The target is acylphosphatase from Niabella, possibly a single domain of it: MKTKKIVITGKVQGVFFRKSAKEQADIMGILGTAENQSDGSVLIYAAGDEEPLQRFTDWCRKGPANATVTQVEVTDVPETQEYRWFEILG

The starting design is a 90-residue minibinder: MSELSDEELIAILMELFRKYYKKHGEDSIYYTAYMGAESFLKNGRPIEEFVARAAGALLHYGADRGELEEEAREMAERVYRKFKEKYLER

This is the structural model for those sequences.
Amino acid sequence: MKTKKIVITGKVQGVFFRKSAKEQADIMGILGTAENQSDGSVLIYAAGDEEPLQRFTDWCRKGPANATVTQVEVTDVPETQEYRWFEILG
Amino acid sequence: MSELSDEELIAILMELFRKYYKKHGEDSIYYTAYMGAESFLKNGRPIEEFVARAAGALLHYGADRGELEEEAREMAERVYRKFKEKYLER
Repeated sequence: MKTKKIVITGKVQGVFFRKSAKEQADIMGILGTAENQSDGSVLIYAAGDEEPLQRFTDWCRKGPANATVTQVEVTDVPETQEYRWFEILG
Repeated sequence: MSELSDEELIAILMELFRKYYKKHGEDSIYYTAYMGAESFLKNGRPIEEFVARAAGALLHYGADRGELEEEAREMAERVYRKFKEKYLER
């Protein structure tokens, strides 16, 4: 399993981004968290096997229908958290 | 009596995912769910909890969009109802 830090910028808060991300993650078998940031971005930590994780990351580049995604920063991070499920924070 | 075990219900649902991803292709929600299940099994993660969460997400997502085959929806409902109280804490 690998972990990615995903920072999503654009019109991405107030458009059900975190809820939609959790639905995708639950179907794809992705663990982690999704959290709105004070600067208007969405921060996701996503953990999973490589192929499901790539599909999840690709979904984040589009987001839900009402979102406008202008930038997605993806960083590989050490597996320092043991996530049980994908959870919405805050 | 023909009460199926949790393992038998999971196996049936996974076979339905496999049946319908072959019919609908790798872009389908069925392929996504099949990959999620395979990932959990390969990594020794709690497949019963995954199946419960994935079934719930599929029912919400698929029913709203009319995308689930009736057979798959009926089995997902059966699995979700049986598993959510047993494996998901709310």

All structures and binding outcomes here are computed predictions, and none has been measured.

Binder E49, in helix 3, forms a salt bridge with target R84 and both hydrogen-bonds to and rests against target W85. How would E49P change engagement relative to the reference, the best design so far? Predicted engagement weakens sharply, and no reliable bound arrangement emerges. Proline cannot make the salt bridge and may also distort the helix.

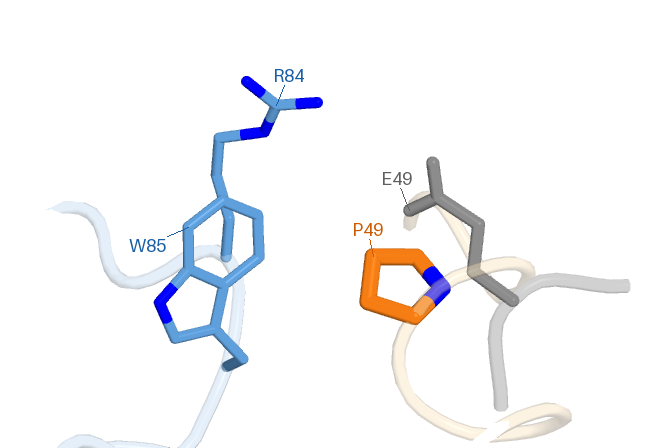
E49P near target R84 and W85, with the old side chain gray, the new one orange and target residues blue. In every panel, a dashed line is a polar contact in that particular model; a bond that most other predictions lack is treated as absent in the text.

The backbone of binder E26 hydrogen-bonds to target R55, Y31 contacts target E51 and R55, A33 grazes target I27, and G36 lies close to target I27, M28 and G29. Does E26Q/Y31S/A33I/G36R bind more or less avidly than the reference? Far less avidly, the prediction says, with no dependable pose. Lost aromatic contact or added bulk could be responsible, but this step cannot separate the replacements.

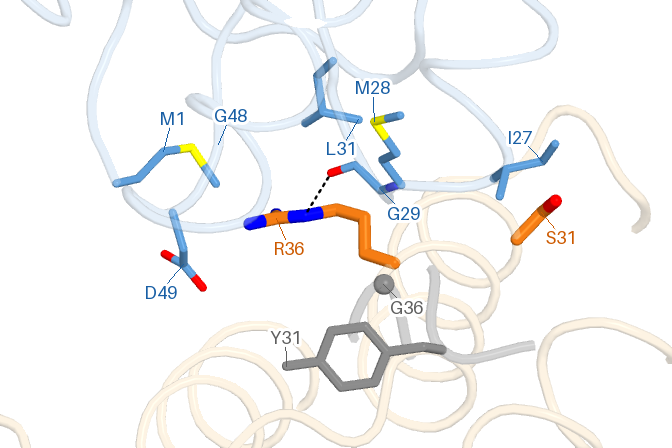
G36R and Y31S with target residues including I27, M28, G29 and D49.

Binder H60, in helix 3, hydrogen-bonds to target E23. What happens to binding with H60E? It is predicted to improve, and this variant becomes the reference. E60 sits near the like-charged E23, which does not explain the gain. Elsewhere, binder T32 acquires a hydrogen bond to target R55, so the benefit may come from a shift in how the binder sits.

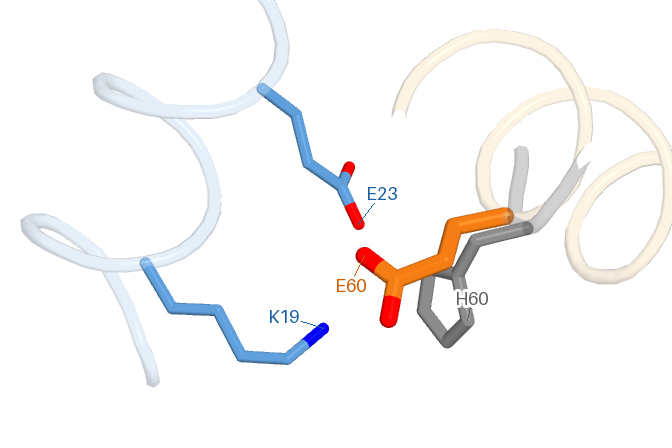
H60E beside target K19 and E23.

Binder A57, in helix 3, rests against target I27. Briefly: A57H and binding? Modelled binding is badly impaired, and the binder's placement becomes uncertain. A polar ring probably fits poorly where a methyl group meets this hydrophobic side chain.

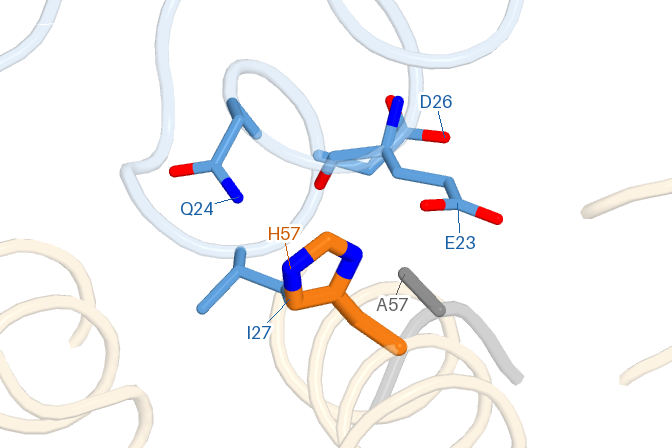
A57H laid onto the earlier pose, with target E23, Q24, D26 and I27.

Binder S39, in helix 2, hydrogen-bonds to target D49. How would S39G change engagement? Computed engagement falls steeply, leaving no trustworthy pose. Glycine removes the hydroxyl that suits this carboxylate and may loosen the helix too.

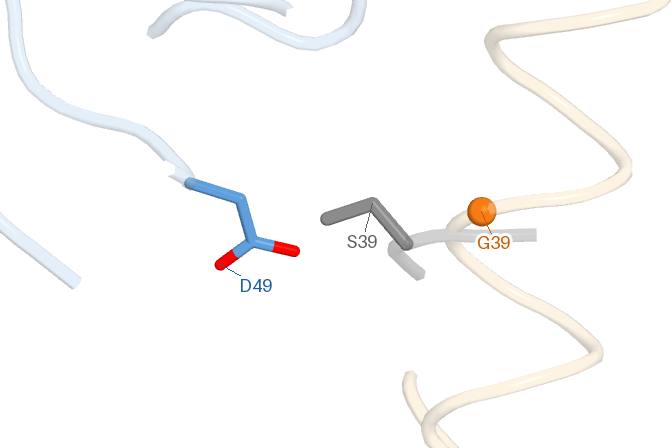
S39G next to target D49.

In the reference, binder E49 pairs with target R84 and leans on W85. Is the E49K variant a more or a less avid binder? It is expected to be much less avid, and its position is unresolved. Lysine would face a like charge in R84. Since proline also loses, removal of the glutamate's contacts is a plausible common cause.

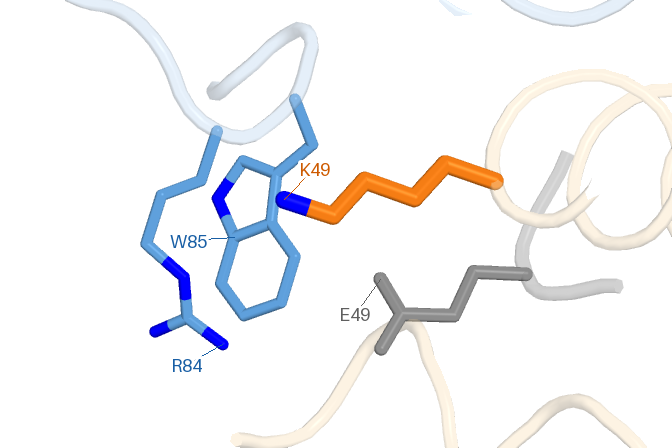
E49K near target R84 and W85.

Binder Y31 lies against target R55, E49 meets target R84 and W85, and F50 covers target I27 and G29. Binder R53 touches target W85 near the positive K22. What happens if we go with Y31R/E49S/F50Y/R53E? Predicted binding gets much weaker, with no convincing complex. R53E might relieve repulsion, but the other replacements disturb aromatic contacts and a salt bridge, and their individual effects are unknown.

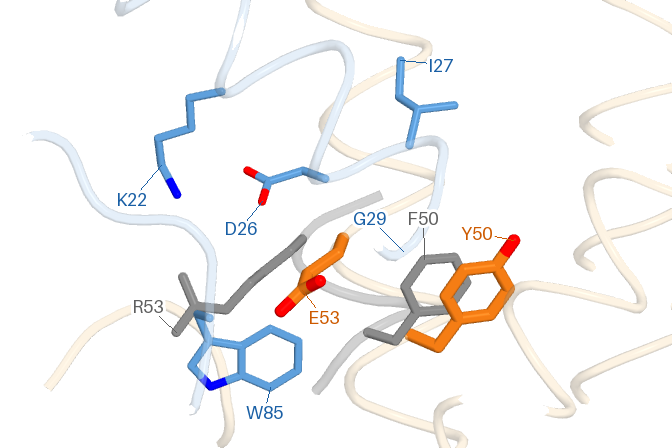
F50Y and R53E laid onto the earlier pose, with target K22, D26, I27, G29 and W85.

Binder F40 contacts target G29, R45 contacts target M1, A57 contacts target I27, and E60 is near target E23. What is the effect of F40Y/R45K/A57L/E60Q, in brief? The model shows a large loss and cannot place the binder reliably. Crowding at 40 or 57 is plausible, though no single replacement can be blamed.

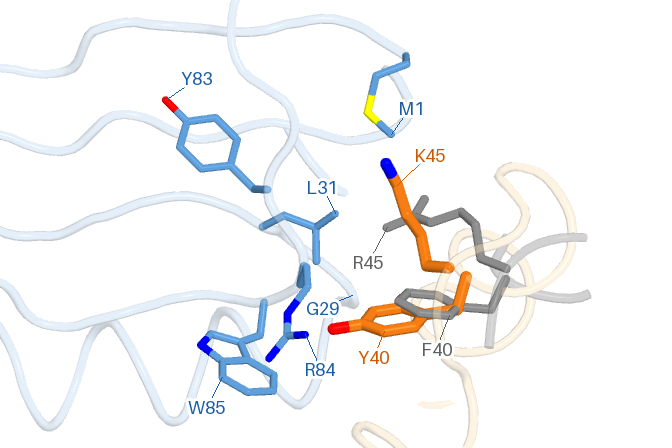
R45K and F40Y with target residues including M1, G29, L31 and W85.

The ring of binder F40, in helix 2, sits against target G29. How would F40S alter engagement? It weakens in the prediction, and the pose is uncertain. A glycine exposes the target's backbone, which a broad ring can probably cover far better than serine.

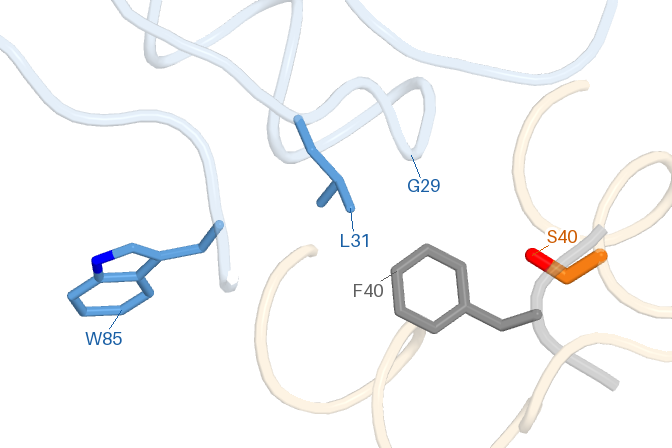
F40S near target G29, L31 and W85.

Binder I29 and A57 both touch target I27, M35 lies along target E51 and P52, and F40 covers target G29. Would I29M/M35S/F40Y/A57L bind less or more avidly than the reference? Much less avidly, by the computation, with no settled pose. F40Y and A57L recur from an earlier losing combination, which makes them suspect, but shortening M35 could also cost contact.

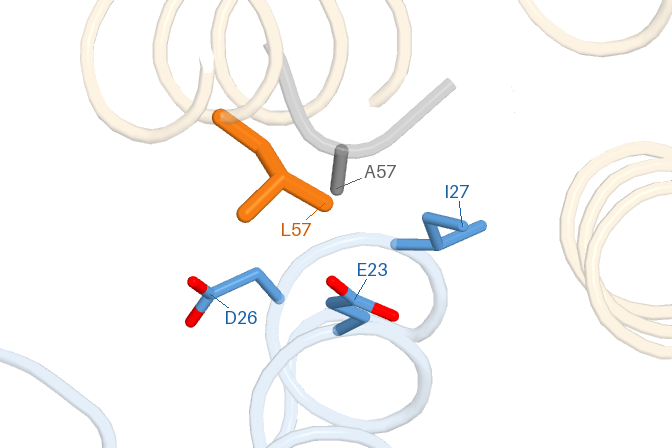
A57L beside target E23, D26 and I27.

Binder R45, in a loop, rests on target M1. What happens to binding with R45K alone? Predicted binding is roughly unchanged, and the reference stays. K45 still touches M1, suggesting that this contact does not need arginine's guanidinium group.

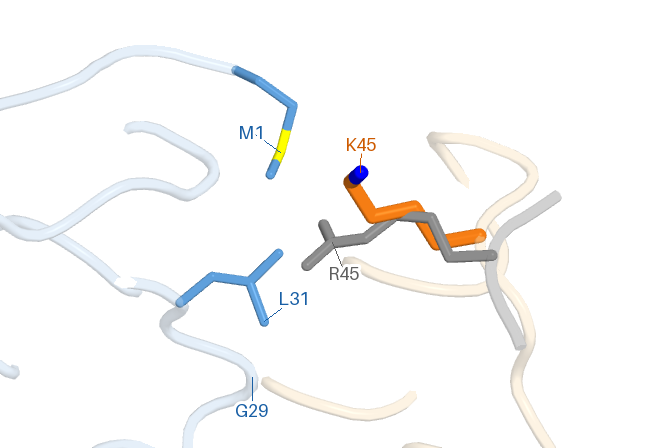
R45K with target M1, G29 and L31.

Binder Y31, in helix 2, lies against target R55. In short: Y31F and binding? Expected binding drops heavily, and no credible pose is found. Only a hydroxyl is removed. It hydrogen-bonds to target E51 in the starting design, so it may help position the ring, although that bond is not evident in the current reference.

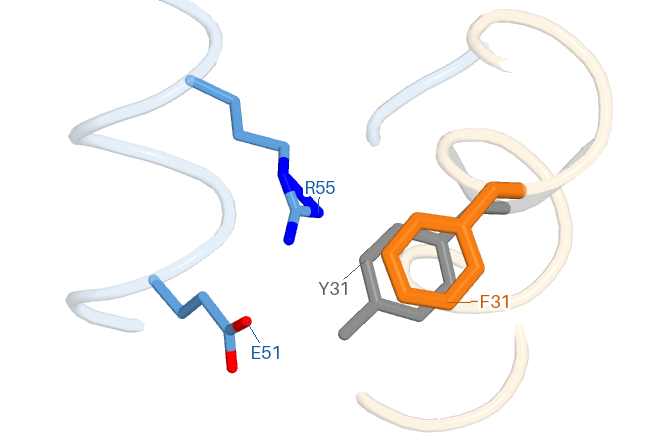
Y31F near target E51 and R55.

Binder P46, in a loop, makes no consistent target contact in the reference. How would P46I affect engagement? Modelled engagement is greatly weakened, and the complex is poorly defined. Contacts do not explain this, but proline may shape the loop leading into helix 3.

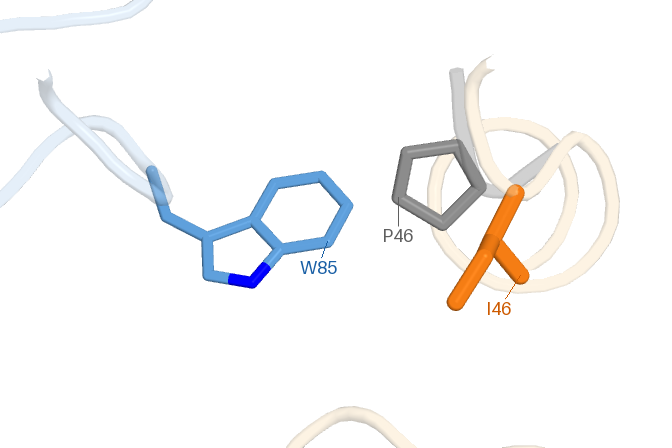
P46I laid onto the earlier pose, near target W85.

Binder R45 still meets target M1. Does R45L bind more or less avidly than the reference? More avidly, according to the prediction, and the replacement is carried forward. L45 only brushes M1, but binder F40 gains contact with target L31, N43 reaches target M1, and K42 regains a salt bridge with target D49. Because lysine makes little difference here, shedding a long, positive side chain may be what lets the neighbors settle.

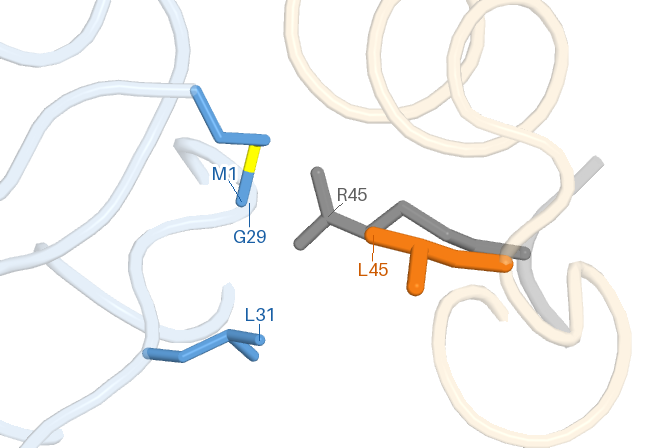
R45L with target M1, G29 and L31.

Binder E26 holds target R55 through its backbone, and T32 touches target I27 and M28 while hydrogen-bonding to R55. Binder K42 pairs with target D49, and A54 skims target D26 and I27. What happens with E26K/T32L/K42R/A54Q? Predicted binding improves greatly, and all four replacements enter the reference.

K26 keeps the backbone bond and R42 keeps the salt bridge. L32 nestles against target M28 and R55, while Q54 lies against target I27 and hydrogen-bonds to its backbone. Binder D27 gains a salt bridge with target R55, and binder Y31 and M35 add contact with target E51 and P52, respectively. Binder F50 loses touch with target I27, as does R53 with target D26. Fuller hydrophobic contact and the new polar bonds probably help, but the credit belongs to the set.

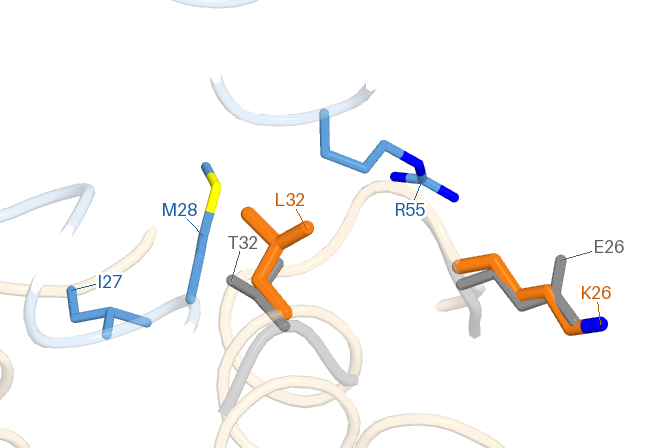
T32L and E26K with target I27, M28 and R55.

Binder G36, in helix 2, makes only glancing contact with target I27, M28 and G29. Briefly: G36R by itself, and binding? Computed binding is severely impaired, with no reliable placement. The helix probably passes too close to the target to admit arginine, which also fits the earlier combination containing G36R.

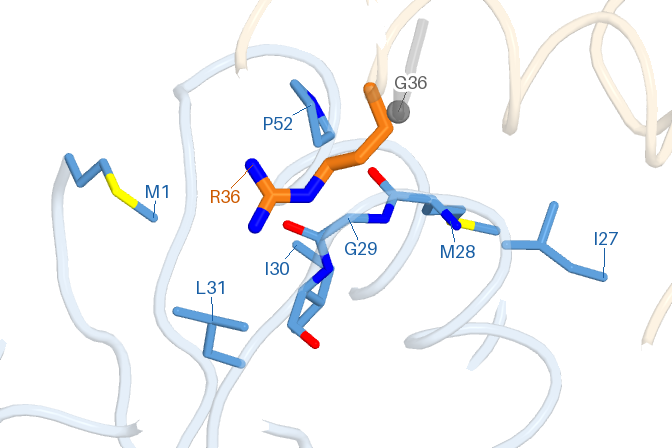
G36R laid onto the earlier pose, with target residues including I27, M28, G29 and P52.

The best design carries E26K/T32L/K42R/R45L/A54Q/H60E and is predicted to bind far better than the start, with a confidently modelled interface: MSELSDEELIAILMELFRKYYKKHGKDSIYYLAYMGAESFLRNGLPIEEFVARQAGALLEYGADRGELEEEAREMAERVYRKFKEKYLER

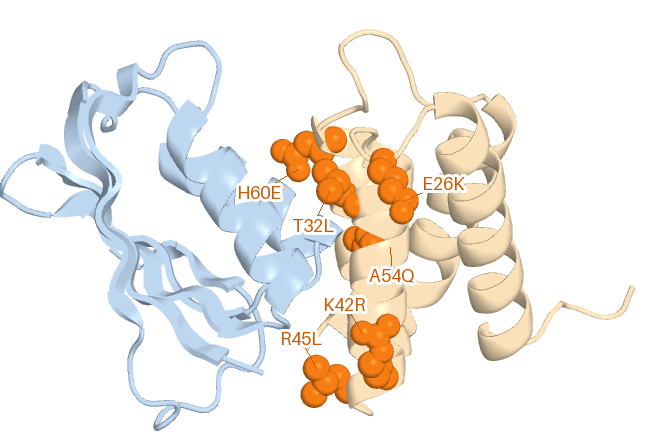
The whole final complex, with the target pale blue, the binder pale orange and the side chains that differ from the start as orange spheres.

The predictions favor close, largely hydrophobic coverage of target I27, M28, G29 and L31. Binder I29, L32, F40, F50 and L58 provide it, with Q54 reaching the backbone of target I27. Small residues appear to suit binder positions 36 and 57.

Around that patch, the predictions favor polar partners: binder S39, R42 and N43 for target D49, Y31 with its hydroxyl for target E51, and D27 and the backbone of residue 26 for target R55. Binder M35 lies across target M28, E51, P52 and R55, while E49 and R53 rest on target W85. Leucine is preferred to a positive residue at binder position 45, and glutamate to histidine at 60, despite the nearby target E23.

The changes to avoid, by these predictions, are bulk at binder positions 36 and 57, trimming Y31, S39 or F40, putting proline or lysine at 49, and exchanging the loop's P46 for isoleucine.